# Designing a minibinder against a VapC45 PIN like domain-containing protein

Target, VapC45 PIN like domain-containing protein: MTGLHFFVDRSLGRRQVPDLLRADGWDLATLAEHYGIPADEDVTDVEWLRLAGQHAWPVLMKDERIRYRSAERAALLEHGVRAFCLTSGNLTGREMAELFIGHRSAIWDQAAGAGAALFAVSRTALRQVDLND

Starting binder: MSEMDRKVLRRVEEMPSLDYPSAIRLGWYVVFLIREGKVRDKEVQRAFLEAVERRIREKPDPLYAELLEEVARELRRLVAQ

Computed backbone of the complex, before any changes:
Amino acid sequence: MTGLHFFVDRSLGRRQVPDLLRADGWDLATLAEHYGIPADEDVTDVEWLRLAGQHAWPVLMKDERIRYRSAERAALLEHGVRAFCLTSGNLTGREMAELFIGHRSAIWDQAAGAGAALFAVSRTALRQVDLND
Amino acid sequence: MSEMDRKVLRRVEEMPSLDYPSAIRLGWYVVFLIREGKVRDKEVQRAFLEAVERRIREKPDPLYAELLEEVARELRRLVAQ
Repeated sequence: MTGLHFFVDRSLGRRQVPDLLRADGWDLATLAEHYGIPADEDVTDVEWLRLAGQHAWPVLMKDERIRYRSAERAALLEHGVRAFCLTSGNLTGREMAELFIGHRSAIWDQAAGAGAALFAVSRTALRQVDLND
Repeated sequence: MSEMDRKVLRRVEEMPSLDYPSAIRLGWYVVFLIREGKVRDKEVQRAFLEAVERRIREKPDPLYAELLEEVARELRRLVAQ
């Protein structure tokens, strides 16, 4: 029991990234664990973001084009979700996990912040992305 | 008093103005900090617990009340140690 409970989007895969984060001490659930397989593939972004907001779960995801996803960013804002998004392409599962783990202290601190937020996670930075269009 | 203890005291002052999801997330983060030995001052721990309990006394919607009570239960255990 580590404290904050993260909800992990299917974009990070069902096994390797969640397993590596749990080994690092993260408390989390995946869409597959919550909704079941194969239902997790059909859940809309709006629906699972609404669920995460309802339970006050910060979320982990991967999306190179998140800055252009106005409906997804609007859902984050509407439901008060704090999200951490890998924006780099061509990452292995281990590399994805290493990016989150390398920023663990900053991610956990920012997850405890007020209101909706979106953070782009790269090797060198945790950078807030504007949710307003 | 450590720097982390001081940081948590500042968050106690913010607690009344947070929306309920933000208060819940902050609650779990402080639980984590206490478990890791990073917030050791018992007065700080008690002040934060009281801030959470005040939010519960506002009678938030049932889902938020349940989630805040889970945080408070864990804080009570930790403070009692």

All structures and outcomes were computed, not measured by experiment.

## The middle of binder helix 2

Predicted binding fell sharply after the first edit, binder Arg25 to Met. The arginine had lain against target Leu4, Ala56, Pro58 and the like-charged Arg82, and hydrogen-bonded to the backbone of Ala111 and Gly113. Methionine cannot donate such bonds, which may explain why no reliable complex emerged.

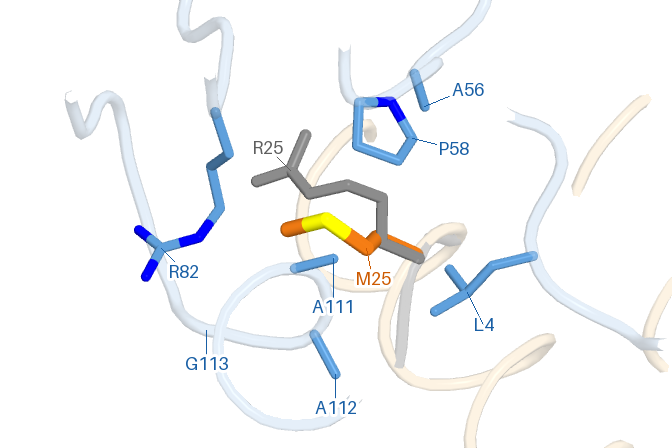
Arg25 to Met, overlaid on the earlier pose, with the old side chain gray, the new orange, and target residues including Ala111 and Gly113 blue. Each close-up shows one of several predicted models, with close polar atoms joined by dashes; the text follows the consensus of the predictions, so the two can differ.

Tyr29 to Leu in the starting binder was expected to lower affinity greatly. The tyrosine had touched target Leu4, Trp108, Asp109 and Ala112, hydrogen-bonding to Asp109. The leucine design could not be placed with confidence, perhaps because it lacked the ring's broad surface.

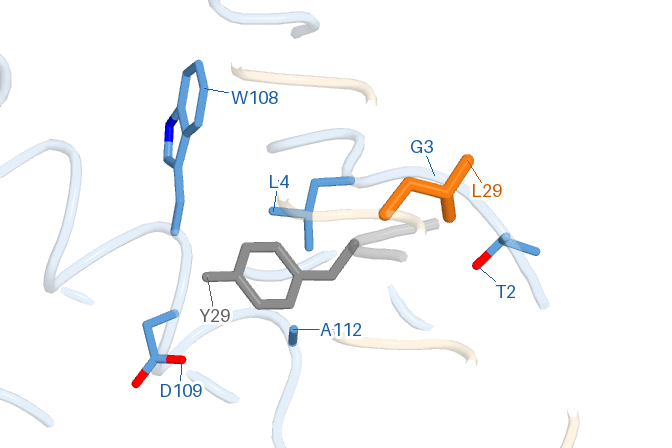
Tyr29 to Leu beside target Leu4, Trp108, Asp109 and Ala112.

Trp28 to Arg was classed as affinity-enhancing in the predictions, giving the best design so far. Arginine kept tryptophan's contacts with target Gly3 and Leu4 and added hydrogen bonds to the backbone of His55 and Ala56. Its long stem and hydrogen-donating tip apparently suited both roles. The gain came although binder Arg25 lost contact with target Leu4 and Pro58, and binder Tyr29 lost its hydrogen bond.

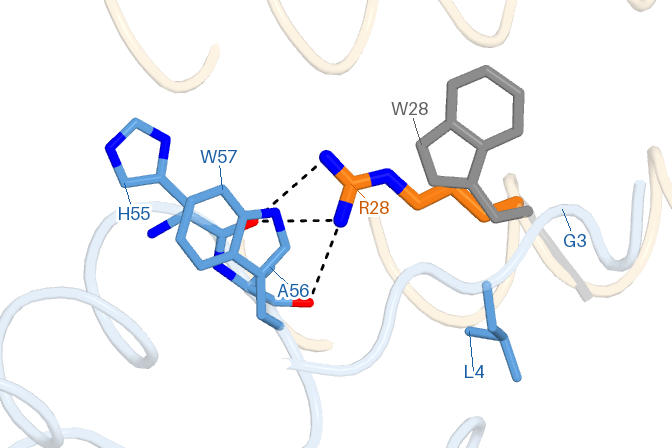
Trp28 to Arg beside target Gly3, Leu4, His55 and Ala56.

The computed verdict on combining Arg25 to Tyr, Arg28 to Leu and Tyr29 to Leu was much poorer binding. Both arginines had bonded to the target backbone, and no dependable pose remained. Leu29 had already been damaging alone, so the other edits could not be judged.

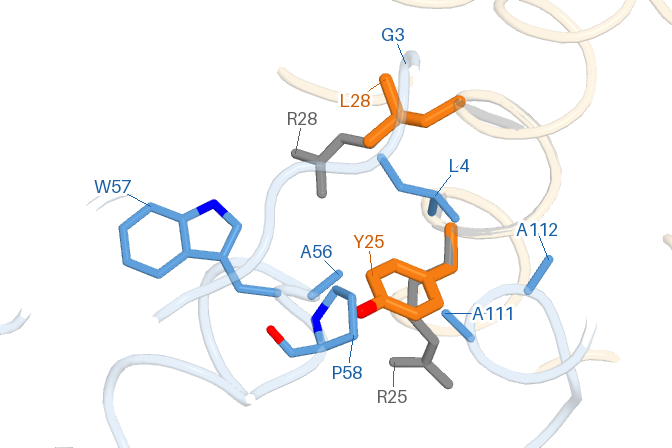
Arg25 to Tyr and Arg28 to Leu, overlaid on the earlier pose near target Leu4, Ala56 and Ala111.

## Binder helix 4

With Tyr64 to Asn, the binder was expected to bind about as tightly as the best design so far, and the edit was not kept. Either side chain only grazed target Gln54, suggesting a peripheral position. Binder Arg25 gained a backbone hydrogen bond to target Gly115, while binder Pro21 and Leu63 lost their respective contacts with target Ala56 and Gln54.

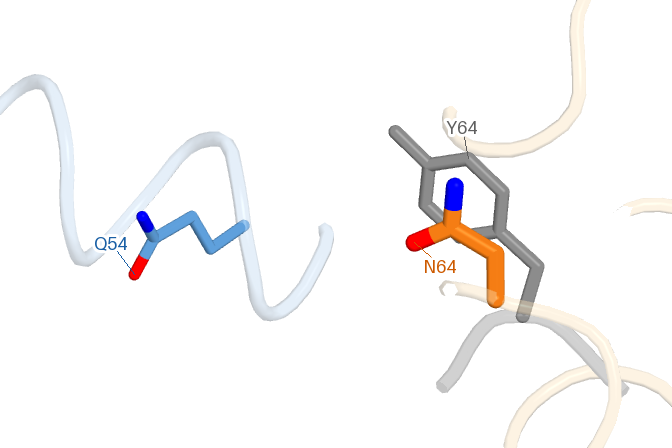
Tyr64 to Asn beside target Gln54.

## Along the face of helix 2

Arg28 to Leu, compared with the best design so far, was predicted to enhance affinity and was carried forward. Leucine gave up the bonds to target His55 and Ala56 but reached Met1 as well as Gly3 and Leu4. Binder Arg25 regained target Leu4 and binder Glu70 met target Met1, though some other contacts disappeared. Better nonpolar packing around the start of the target chain plausibly outweighed the losses.

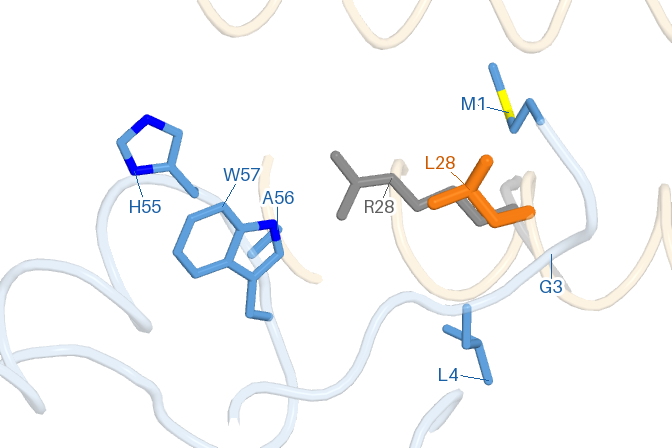
Arg28 to Leu beside target Met1, Gly3, Leu4 and His55.

Modelled binding dropped steeply after Arg25 to Trp. Arginine had been touching target Leu4, Ala56 and Arg82 and bonding to the Ala111 backbone, whereas tryptophan gave no trustworthy complex. A rigid ring probably could not stand in for a flexible chain with a polar tip.

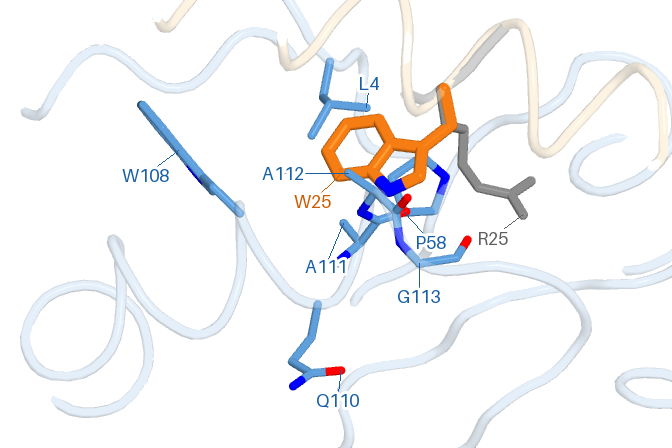
Arg25 to Trp, overlaid on the earlier pose near target Leu4, Pro58 and Ala111.

Phe32 to Tyr in the binder was expected to leave affinity essentially intact, and phenylalanine stayed. Both rings rested against target Trp108, and the added hydroxyl found no hydrogen-bond partner on the target.

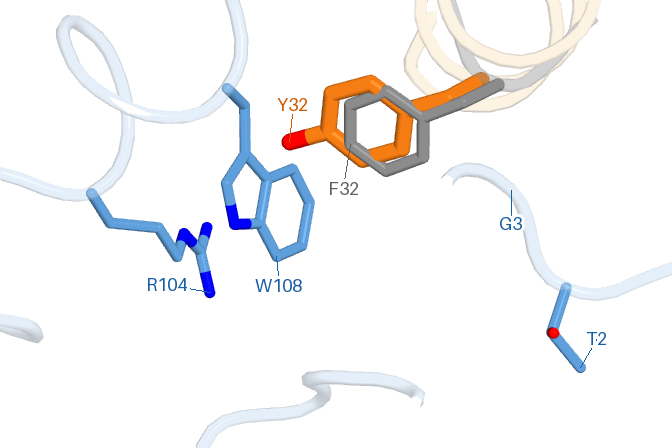
Phe32 to Tyr beside target Thr2, Arg104 and Trp108.

The design combining Pro21 to Ala, Leu26 to Met and Tyr29 to Trp was computed to be strongly affinity-reducing. The proline had contacted target Ala56, the leucine had brushed Ala112, and the tyrosine had covered the patch around Trp108. Tryptophan may have been too bulky there, but with no reliable pose and simultaneous edits, the cause stayed open.

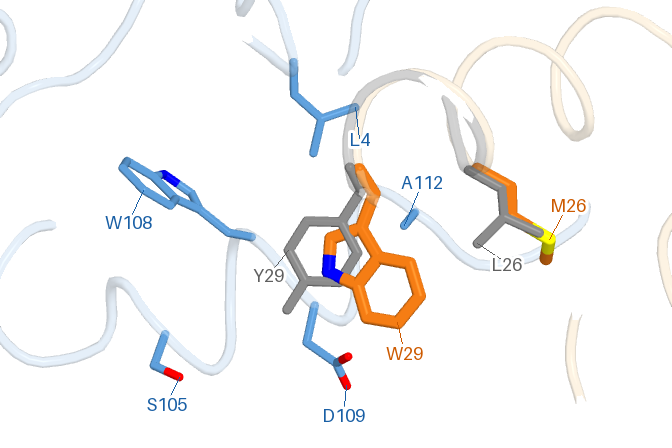
Tyr29 to Trp and Leu26 to Met beside target Leu4, Trp108 and Ala112.

For Tyr29 to Val, the prediction came down to far weaker binding. As with leucine, no convincing complex was found. Small, branched valine presumably could not span target Leu4, Trp108, Asp109 and Ala112. The tyrosine's hydrogen bond was already absent from the best design so far, pointing to the ring's shape as the important feature.

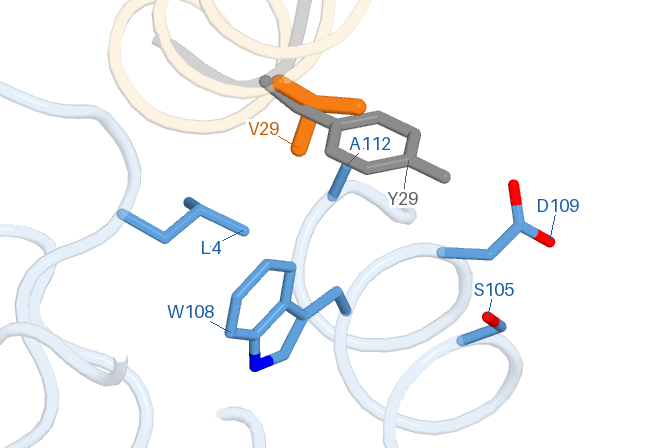
Tyr29 to Val, overlaid on the earlier pose near target Leu4, Trp108 and Asp109.

## Helix 2 and the flanking helices

With Leu28 to Ser, Arg35 to Val and Leu63 to Gln, the binder was expected to bind much less tightly. Serine retained target Gly3 but lost Met1 and Leu4. Valine lost arginine's hydrogen bond to the target Met1 backbone, and glutamine gave up leucine's contacts with target Gln54 and His55. Any of these losses could have contributed.

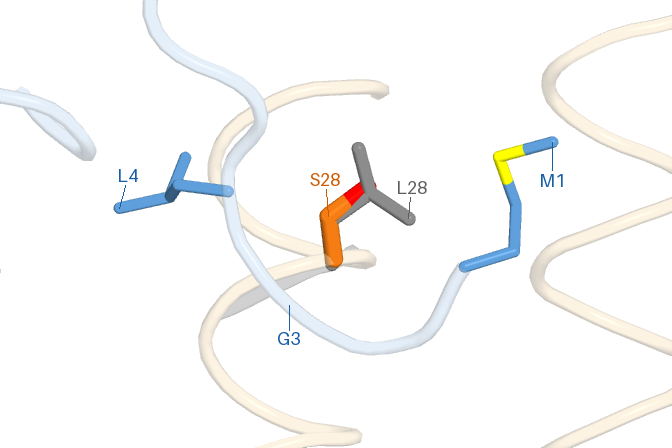
Leu28 to Ser beside target Met1, Gly3 and Leu4.

Arg11 to Tyr, Ile24 to Val and Leu63 to Gln together were predicted to reduce affinity greatly relative to the best design so far. In helix 1, tyrosine lost arginine's bond to the target Ala112 backbone and only skimmed Asp109. Valine still touched target Ala56, while glutamine traded packing against target Gln54 and His55 for a bond to the Gln54 backbone. Gln63 had now appeared in two poor designs, but never alone.

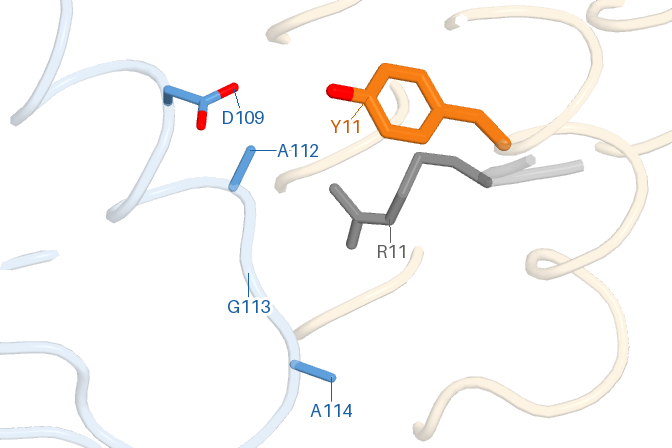
Arg11 to Tyr beside target Asp109 and Ala112.

## Around target Gly3, Leu4 and Trp108

Predicted binding improved after Leu28 to Arg, Phe32 to Gln and Asp41 to Asn, and all three entered the best design so far. Binder Arg28 recovered its bonds to the backbone of target His55 and Ala56. Binder Gln32 stayed against target Trp108 while its amide bonded to the Leu4 backbone. Position 41, in a binder loop, made no lasting contact before or after.

Elsewhere, binder Val31 and Glu74 reached target Thr2, and binder Leu67 regained target His55. Losses included the salt bridge from binder Lys7 to target Asp109. This design alone could not show which edit was responsible.

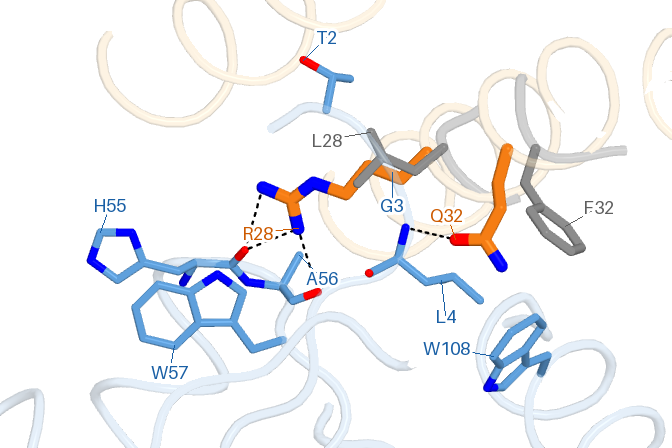
Leu28 to Arg and Phe32 to Gln beside target Leu4, His55, Ala56 and Trp108.

Arg28 to His, Arg35 to Lys and Leu67 to Asp in the binder were expected to lower affinity severely. The shorter histidine kept only target Gly3, losing Leu4 and the backbone bonds. Lysine exchanged contact with target Met1 for a hydrogen bond to Thr2, and aspartate lost leucine's contact with target His55. Binder Lys7 recovered its salt bridge, but this and other regained contacts apparently did not compensate.

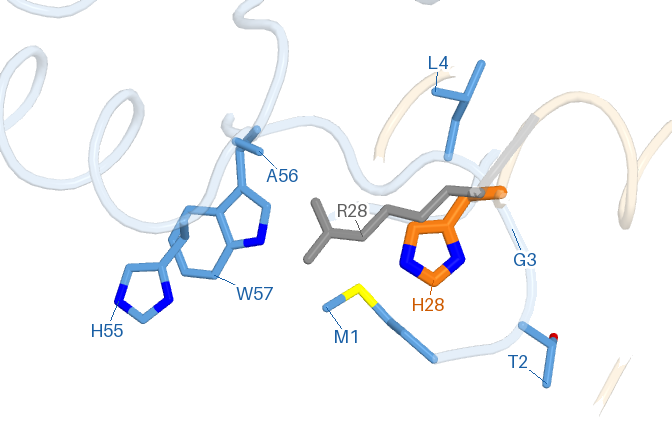
Arg28 to His beside target Gly3, Leu4, His55 and Ala56.

Returning Gln32 to Phe was classed as affinity-reducing in the predictions. The ring still met target Trp108 but could not bond to the Leu4 backbone, and binder Val31 and Glu74 lost target Thr2. This single edit isolated a benefit of glutamine in this background, probably arising from its hydrogen bond and the accompanying packing.

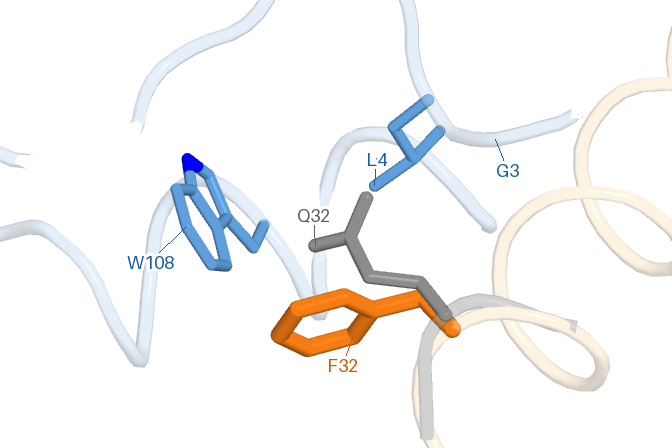
Gln32 to Phe beside target Gly3, Leu4 and Trp108.

The modelled result of Ile24 to Val, Tyr29 to Gln and Gln32 to Ile was much poorer binding. The edits shortened a side chain facing target Ala56, removed the ring beside Trp108 and eliminated the amide bonded to Leu4. No credible pose remained, consistent with earlier replacements of binder Tyr29, although the blame could not be divided.

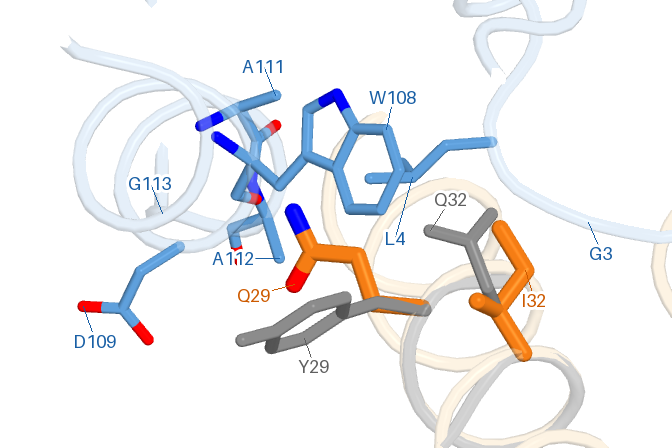
Tyr29 to Gln and Gln32 to Ile, overlaid on the earlier pose near target Leu4 and Trp108.

## The edges at target Ala112 and Met1

With Leu26 to Glu, the binder was expected to bind far less tightly. Leucine had made only glancing contact with target Ala112, so the contacts did not explain why the complex became uncertain. One possibility was the cost of partly burying a charge.

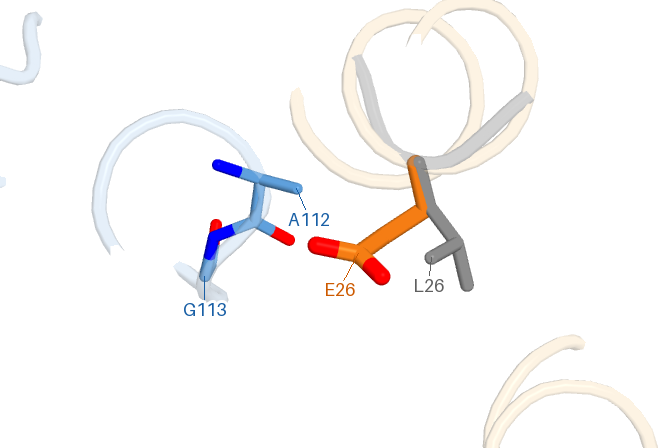
Leu26 to Glu, overlaid on the earlier pose near target Ala112 and Gly113.

Arg35 to Leu was predicted to roughly preserve the affinity of the best design so far and was not adopted. Arginine had rested on target Met1, whereas leucine scarcely reached Thr2. Binder Lys7 regained its salt bridge to target Asp109 as binder Glu74 lost target Thr2, changes that may have balanced out.

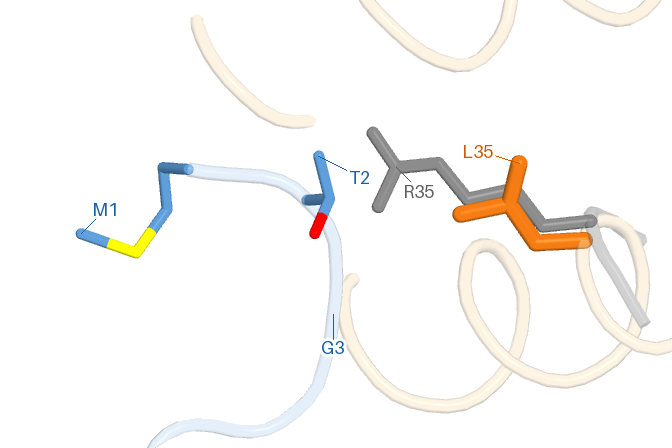
Arg35 to Leu beside target Met1, Thr2 and Gly3.

## The whole interface

The best design overall carried Trp28 to Arg, Phe32 to Gln and Asp41 to Asn. It had a confidently modelled interface and was predicted to bind far better than the starting binder.

Final binder: MSEMDRKVLRRVEEMPSLDYPSAIRLGRYVVQLIREGKVRNKEVQRAFLEAVERRIREKPDPLYAELLEEVARELRRLVAQ

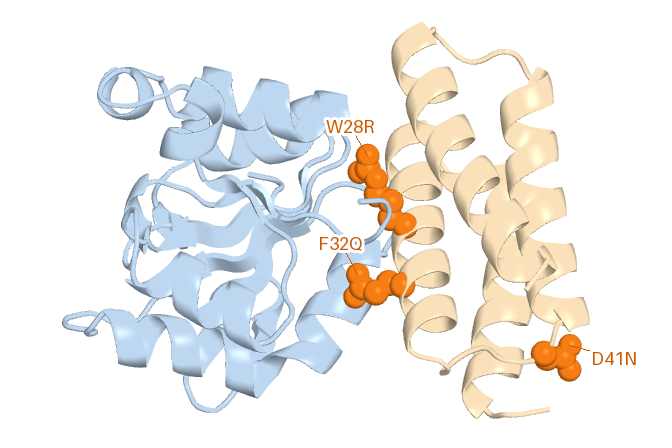
The final complex, with the target pale blue, the binder pale orange and side chains that differ from the start as orange spheres.

The predictions favored a binder whose helix 2 combined close packing with hydrogen bonds to the target backbone. They called for arginine at binder position 25, reaching target Ala111 and Gly113, and tyrosine at 29, covering target Leu4, Trp108, Asp109 and Ala112. At 28, leucine was preferred alongside Phe32, but the best design paired arginine, bonded to target His55 and Ala56, with glutamine at 32, bonded to target Leu4. Binder Arg11, Ile24, Leu63 and Leu67 supplied surrounding contacts, though none was tested alone.

The predictions argued against replacing binder Arg25 or Tyr29 and against glutamate at 26. Less certainly, because the edits came in combinations, they disfavored serine or histidine at 28 and polar replacements for the helix 4 leucines at 63 and 67. Binder positions 35 and 64 appeared more forgiving.